The target is bacterial molybdenum cofactor biosynthesis protein B: MGTSLNRLPSGREEHHHKAESIPTPRIAVVTVSDTRTPETDLNGQYLKQQILVEGLILAAYHVVRDDPEGIGRLLDLLAESDVQVILFNGGTGLSRRDTTYDVLSGRLEKTLPGFGELFRMLSFSEVGAAAMFSRATAGVYHGKVIIATPGSPAAVQLAWEKLISPEIRHLAWEITR

The starting design is a 63-residue minibinder: VNIEDYDNKIEMSDIDGNQYVAVLVDGEARVFRVDGDDYVDVTDDFSPEYIEFIQTVFARFRR

Computed backbone of the complex, before any changes:
Amino acid sequence: MGTSLNRLPSGREEHHHKAESIPTPRIAVVTVSDTRTPETDLNGQYLKQQILVEGLILAAYHVVRDDPEGIGRLLDLLAESDVQVILFNGGTGLSRRDTTYDVLSGRLEKTLPGFGELFRMLSFSEVGAAAMFSRATAGVYHGKVIIATPGSPAAVQLAWEKLISPEIRHLAWEITR
Amino acid sequence: VNIEDYDNKIEMSDIDGNQYVAVLVDGEARVFRVDGDDYVDVTDDFSPEYIEFIQTVFARFRR
């Protein structure tokens, strides 16, 4: 009797279908590290390969120091470019040198709180209460999707496999509406 | 080589602030460092394995 509504497309199903019919999303990868090179950046290598495997477009790849001014300038440069999704990894810890999360978080015009919530829930299964130190976030800035994760390989792989890859085309579609 | 003639580019930078653009020139990936208004071919400064990876990425670009 009250179940006839399940025949109507959900918003998620509608958005997912439309995302599959639009141009392939263009992705920027940013590794925040004071020491990595493109050849030693394991997270960058992983993300670039996964973008390739998923049939997405790698439009930009940056390795940058955890420097608030530099992160802000790079974010603005990428926001003016033709990318739809900007993936930051690293610089999310609580030390004095970890500034990237705070710069990015302060710039988001809309936050996707579920990203951080699900990330910490999934992390809790691996590390327990230590997951509360995981400062992952996602949101919108100047019409672009911004995603920030911790810099450990386990954190990047968890975020990609469980949260980003399944929904990246849908997220890109939401910002182009 | 005029970088502006290429529709498909990968923009890159490193922690020293060097800026690069990768393009596909005659089927081969080439990496250029941005020096002011000029582009300097620095492909040989990267490992052959990394250049081959960049070349594979271009196979996914759409025109």
């Amino acid at each position: 009797m009250g179940t006839s509504l399940n025949r109507l497309p959900s918003g998620r199903e509608e958005h997912h279908h439309k995302a599959e019919s639009i141009p392939t999303p263009r992705i920027a990868v940013v590794t925040v590290s004071d020491t990595r090179t493109p050849e030693t950046d394991l997270n960058g290598q992983y993300l670039k390969q996964q973008i390739l495997v998923e049939g997405l477009i790698l439009a930009a790849y940056h390795v940058v120091r955890d420097d608030p001014e530099g992160i802000g300038r790079l974010l603005d440069l990428l926001a003016e470019s033709d990318v739809q999704v900007i993936l930051f990894n690293g610089g999310t810890g609580l030390s004095r040198r970890d500034t990237t999360y705070d710069v990015l978080s302060g710039r988001l015009e809309k936050t996707l709180p579920g990203f951080g919530e699900l990330f910490r829930m999934l992390s809790f299964s691996e590390v327990g209460a230590a997951a509360m130190f995981s400062r992952a976030t996602a949101g919108v800035y100047h019409g672009k999707v911004i995603i920030a994760t911790p810099g450990s390989p386990a954190a990047v792989q968890l975020a990609w496999e469980k949260l980003i890859s399944p929904e990246i085309r849908h997220l890109a579609w939401e910002i182009t509406r | 080589v005029n970088i502006e003639d290429y529709d498909n580019k990968i923009e890159m930078s490193d922690i020293d602030g060097n800026q690069y653009v990768a393009v596909l020139v005659d089927g081969e990936a080439r990496v250029f460092r941005v020096d002011g208004d000029d582009y300097v071919d620095v492909t040989d400064d990267f490992s052959p394995e990394y250049i081959e990876f960049i070349q594979t990425v271009f196979a996914r670009f759409r025109r």

The site centers on a target strand running from A60 to V64, the loop residues I57, L58 and A59 before it, and R65 after it. Nearby helices contribute P38, E39, Q45, K48 and L52. The binder's first strand pairs with the target through backbone hydrogen bonds from E11 and S13, and the following loop places I15 and D16 against target R65. The binder's first helix lies across target K48, L52, I57 and L58.

All structures and binding outcomes here come from computation, with none measured. Each design makes replacements in the best binder so far and is compared with it.

What happens with I15F+F53I, in the binder's loop and helix?

Result: Predicted binding is reduced. In the starting design, binder I15 nestles among target T35, V63, V64 and R65, while binder F53 rests on target K48 and Q49. The variant cannot be placed reliably, so its contacts are unknown. A phenyl ring may fit poorly in the space isoleucine fills, but either replacement could be responsible.

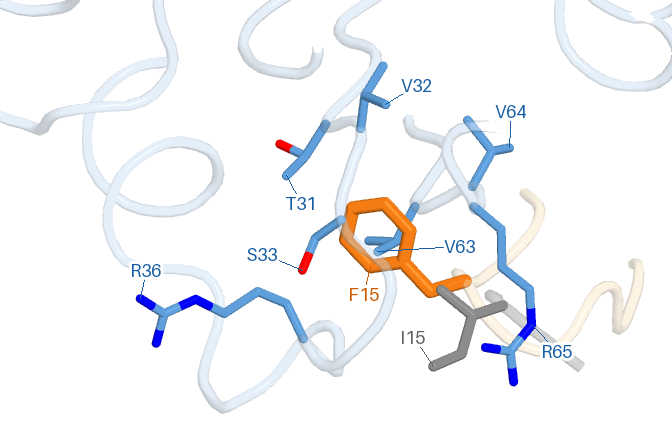
Binder I15F overlaid near target V63, V64 and R65, with the old side chain gray, the new one orange and target residues blue. Dashes in these pictures mark polar contacts in a single prediction; the text goes by what most predictions agree on, which may be fewer bonds.

How does K9M+I15E, with both replacements in binder loops, fare?

Result: Predicted binding is again reduced, with no dependable model of the complex. Binder K9 only grazes target A59, so position 15 is the likelier cause. Glutamate might seem a partner for target R65, but it would also bring charge beside two valines, and binder D16 already forms a salt bridge with that arginine.

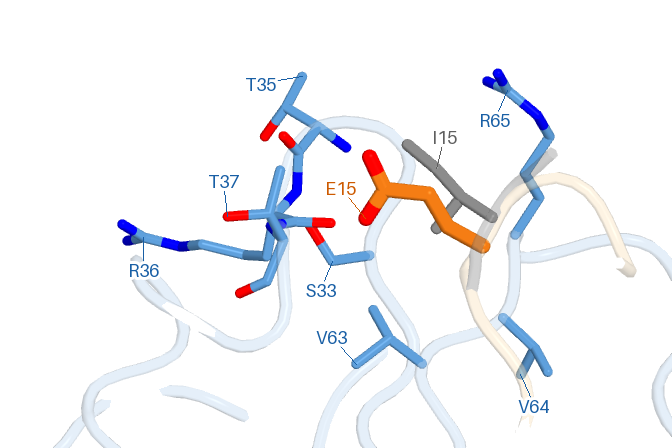
Binder I15E overlaid near target T35, V63, V64 and R65.

What does I10L+F61Y do, in the first strand and the helix?

Result: Predicted binding is improved, and both replacements carry forward. Binder I10 only brushes the target, whereas leucine settles against target L58 and A60. Leucine branches farther from the backbone, which may suit this nonpolar patch. Binder Y61 keeps the former phenylalanine's contact with target I57 but gives up L58, and binder Y50 loses its hydrogen bond to target K48. The contacts favor leucine as the explanation, though it is not tested alone.

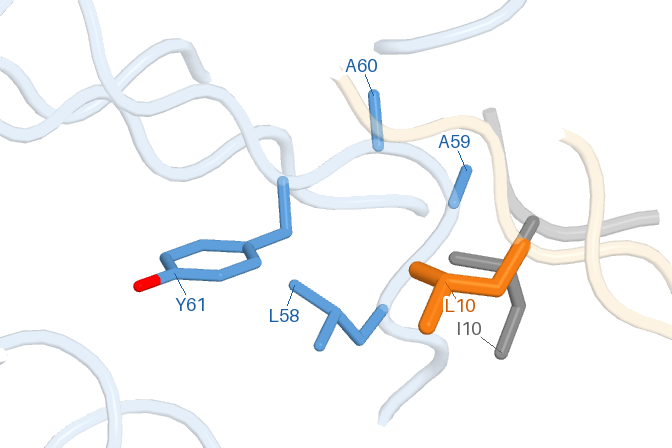
Binder I10L beside target L58, A59 and A60.

How does the binder respond to L10Y+F46L?

Result: Predicted binding is greatly reduced, and the binder's position becomes uncertain. Its L10 had fitted against target L58 and A60, while its loop residue F46 had made only glancing contact with target E39. Tyrosine may be too bulky for the first spot, although removing the ring at 46 could also disturb the binder's own packing.

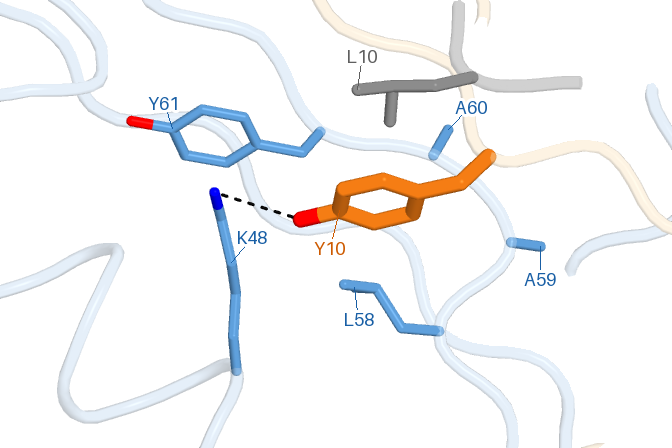
Binder L10Y near target K48, L58 and A60.

What follows from L10I+R60K?

Result: This pair gives reduced predicted binding. Isoleucine at binder position 10 keeps target L58 but loses A60. In the binder's helix, R60 had leaned on target L52 and hydrogen-bonded to its backbone; lysine has the same charge but makes no lasting contact. Binder M12 now meets target Y61 and binder Y50 regains its bond to target K48, apparently without making up the loss.

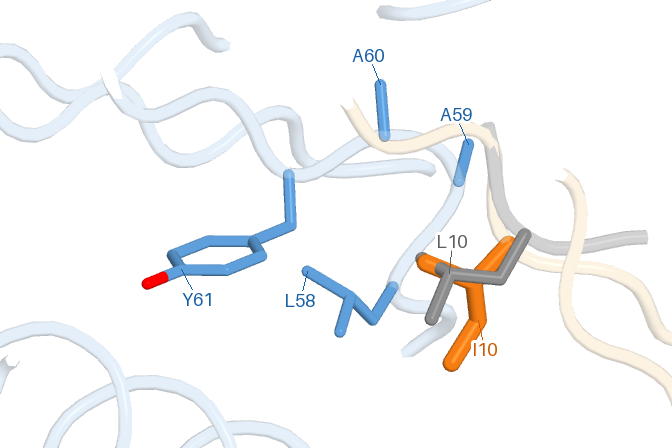
Binder L10I beside target L58, A59 and A60.

What is the effect of E11I+F53Q, in the paired strand and the helix?

Result: Predicted binding is greatly improved, making this the best design so far. Binder position 11 keeps its backbone hydrogen bonds to target A59 and Y61. Isoleucine favors strand conformations and removes a charge, so it may steady the pairing. Binder F53 had lain against target Q45 and K48; glutamine retains Q45 and hydrogen-bonds to K48, a sensible match for this polar surface.

Binder M12, D14 and F46 also gain contacts with target Y61, P38 and E39, respectively. Binder R60 lets go of target L52, and binder Y61 loosens against target I57. The credit cannot be divided between the two replacements.

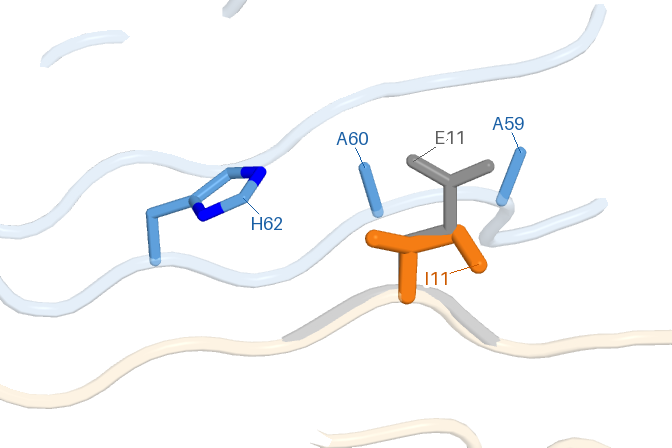
Binder E11I near target A59, A60 and H62.

How does R60K+Y61N, at the end of the binder's helix, compare?

Result: Predicted binding is reduced. Binder R60, which by now hydrogen-bonds to the backbone of target G55, trades that bond for lysine packing against target L52. Binder Y61 had lightly touched target I57, and asparagine makes no consistent contact. Binder I11 gains target A60, while binder A59 loses target L52. The lost bond and the lost ring are both plausible costs.

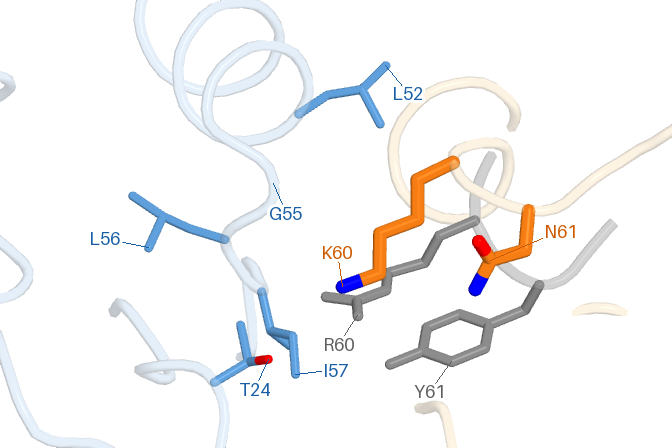
Binder R60K+Y61N near target L52, G55 and I57.

What about T56M+V57I, two neighbors in the same helix?

Result: The outcome is reduced predicted binding. Binder M56 lies against target L52, which threonine had only skimmed, and binder I57 meets target K48 and L58 as valine did. Binder R60 and Y61 gain packing on target G55 and I57, but binder F46, Q53 and A59 lose target E39, Q45 and L52, respectively. The larger side chains may shift the helix, though these mixed changes give no clear explanation.

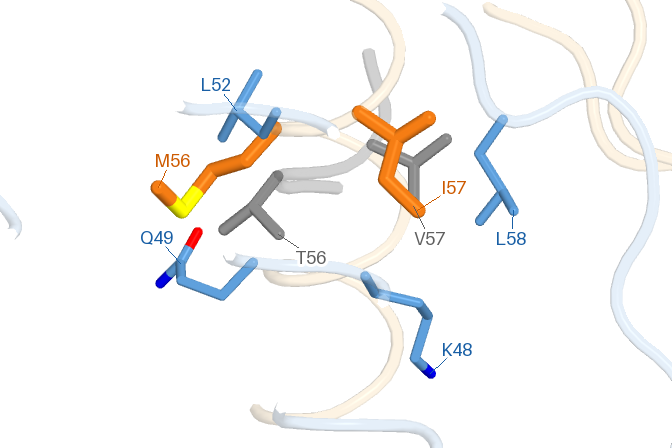
Binder T56M+V57I facing target K48, L52 and L58.

And what does T56M+R60A do?

Result: Predicted binding is improved, and this becomes the best design so far. Binder M56 again reaches target L52, a natural nonpolar partner. Alanine at binder position 60 gives up the bond to target G55 and just brushes target L52, L56 and I57. Binder Y61 settles back onto target I57, while binder A59 loses target L52.

Both new residues favor helices, and the small alanine may leave room for its neighbors. Because T56M appears in both a loss and a gain, its partner replacement evidently matters.

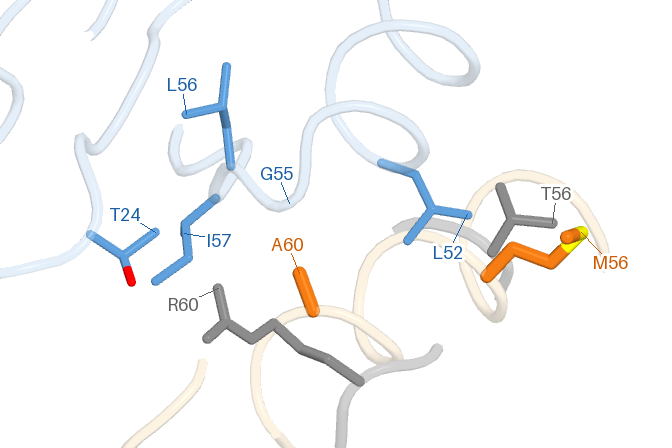
Binder T56M+R60A near target L52, L56 and I57.

What comes of L10I+Y61N?

Result: Predicted binding is sharply reduced. Binder L10 spans target L58, A59 and A60, whereas isoleucine misses A59. Binder N61 still touches target I57 and adds a hydrogen bond to the backbone of target L58, and binder A60 moves against target L52. A new hydrogen bond need not be a net gain: it may not repay the loss of a broad aromatic surface.

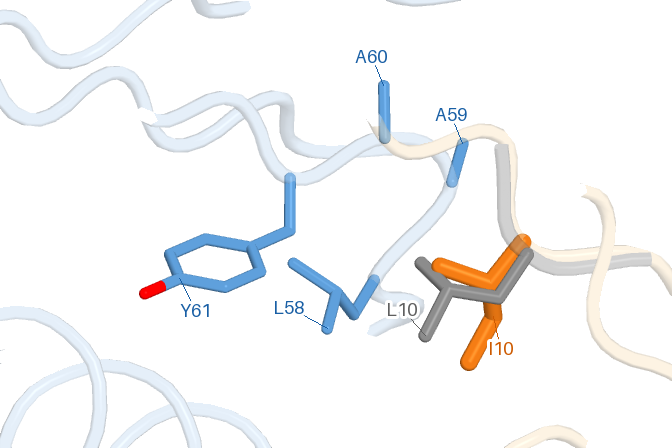
Binder L10I next to target L58, A59 and A60.

How does L10I+A60K turn out?

Result: Here predicted binding is reduced. Binder I10 again misses target A59. Lysine at binder position 60 only grazes target L52, without alanine's light contacts with target L56 and I57. It seems to add length and charge without finding a partner.

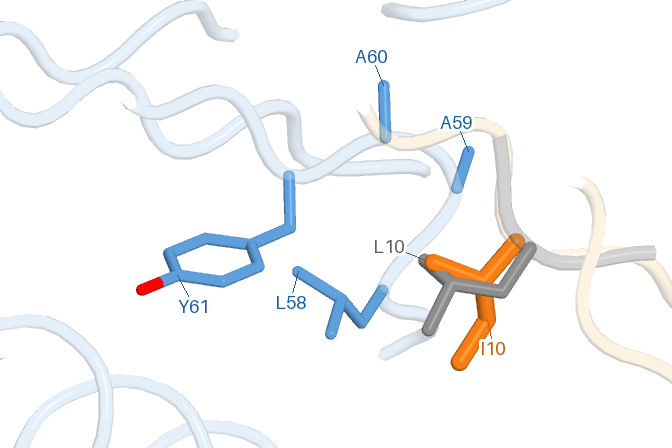
Binder L10I alongside target L58, A59 and A60.

What happens when the helix carries V57I+Y61N?

Result: A large reduction in predicted binding follows. Binder I57 adds target K48 to valine's contact with target L58, binder N61 stays on target I57, and binder A60 gains target L52. The contacts alone do not explain the loss, although a small polar amide probably covers the target's isoleucine less well than a ring does.

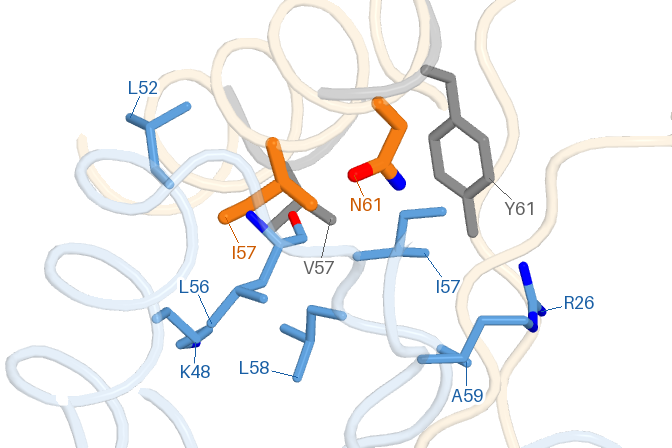
Binder V57I+Y61N near target K48, I57 and L58.

What does A60K+Y61N do to the same helix?

Result: Predicted binding is greatly reduced. Neither new side chain stays in touch with the target, so this end of the helix loses its contacts with target L52, L56 and I57. Among the three pairings of L10I, A60K and Y61N, the two containing Y61N fare worst, suggesting that losing the ring costs most.

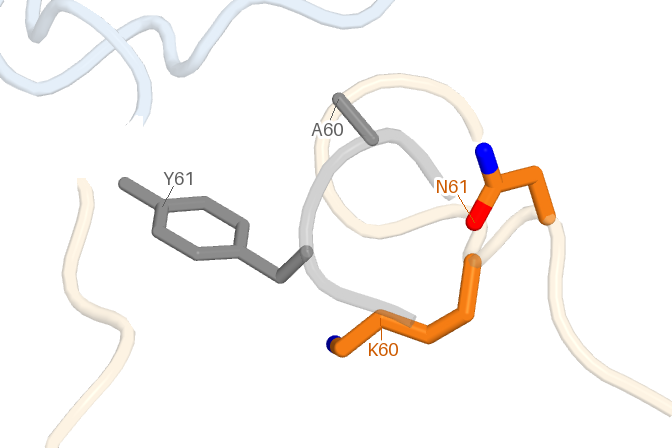
Binder A60K+Y61N, overlaid, with no target residue near enough to draw.

How does L10I+Q19M, in the binder's first and second strands, fare?

Result: Predicted binding is reduced. Binder Q19 has no regular target contact, and methionine only just reaches target H62. Binder I10 once more lacks leucine's contact with target A59. Every design containing L10I loses ground, whatever its partner, which supports leucine as the better shape.

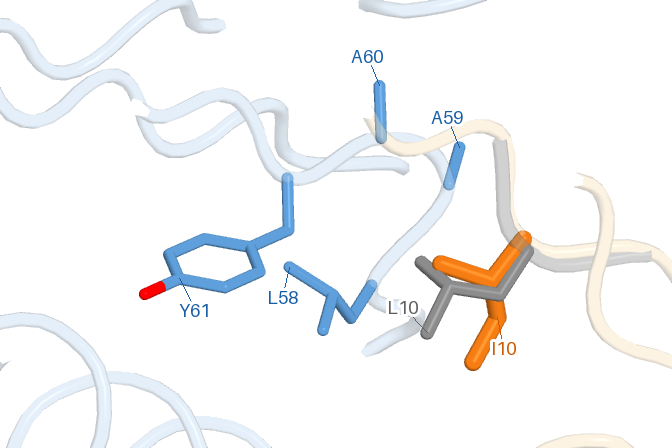
Binder L10I facing target L58, A59 and A60.

What is the effect of L10M+S13A, both in the paired strand?

Result: Predicted binding is heavily reduced, and no trustworthy placement emerges. Binder S13 had joined the backbones of target Y61 and V63 and also hydrogen-bonded to target H62. Alanine could keep the backbone bonds but lacks the hydroxyl, while flexible methionine may fit target L58 and A60 less snugly than leucine. Either could weaken the strand's hold.

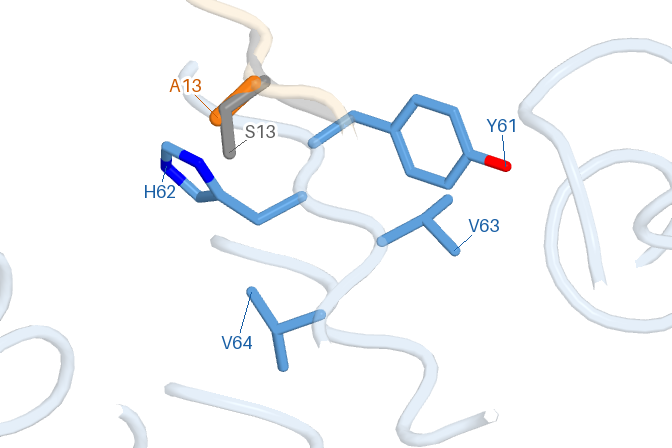
Binder S13A overlaid near target Y61, H62 and V63.

What follows from S13Y+R63W, in that strand and at the binder's C-terminus?

Result: Predicted binding is greatly reduced, and the binder sits differently. Binder Y13 leaves serine's partners, target Y61, H62 and V63, to lie against target L58 and A59, pairing with the backbone of A59. Binder W63 meets target V64, whereas arginine had no persistent contact. Tyrosine may be too large for the original strand alignment, or tryptophan may encourage the new arrangement.

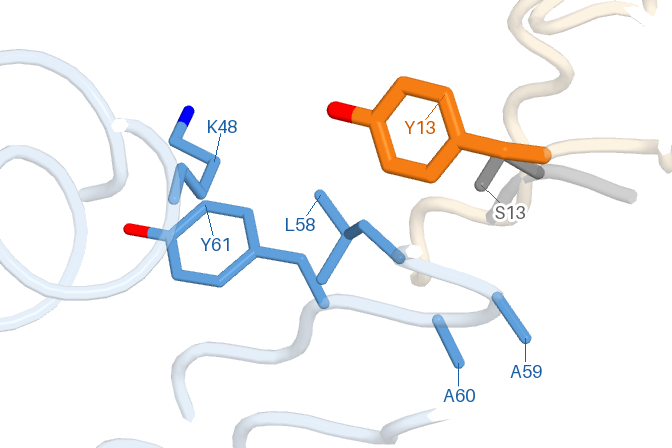
Binder S13Y, overlaid, near target L58, A59 and A60.

The best design overall carries I10L+E11I+F53Q+T56M+R60A+F61Y. It has a confidently modelled interface and greatly improved predicted binding over the start.

Its sequence is: VNIEDYDNKLIMSDIDGNQYVAVLVDGEARVFRVDGDDYVDVTDDFSPEYIEQIQMVFAAYRR

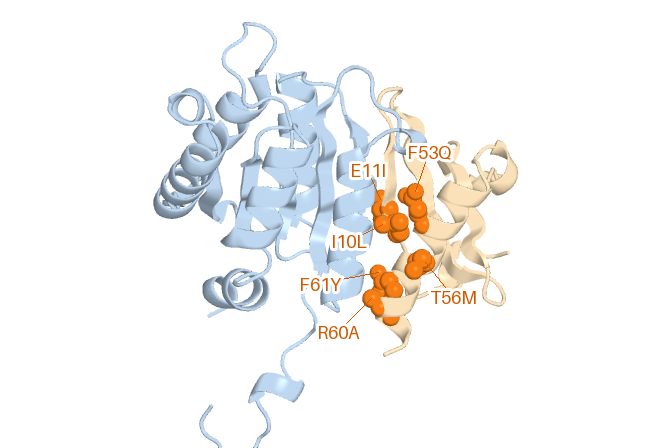
The final complex, with the target pale blue, the binder pale orange and the side chains that differ from the start as orange spheres.

For this target, the predictions favor a binder strand paired with the backbone of target A59, Y61 and V63. On the binder, they favor leucine at 10 against target L58 to A60, strand-forming isoleucine at 11, and small, polar serine at 13 beside target H62. Binder I15 covers target V63 and V64, and binder D16 pairs with target R65. Binder S47 and Y50 meet the target around P38 and E39, though they and D16 are never varied.

Along the binder's helix, the predictions favor polar glutamine at 53 by target K48, methionine at 56 on target L52 together with alanine at 60, valine at 57 on target L58, and an aromatic ring at 61 on target I57.

They disfavor asparagine at binder position 61 most clearly, along with lysine at 60, isoleucine at 10 or 57, and tyrosine or methionine at 10. The replacements tried at 13 and 15 also accompany reduced predicted binding. All of these preferences are inferred from paired replacements, so those that recur with different partners are the best supported.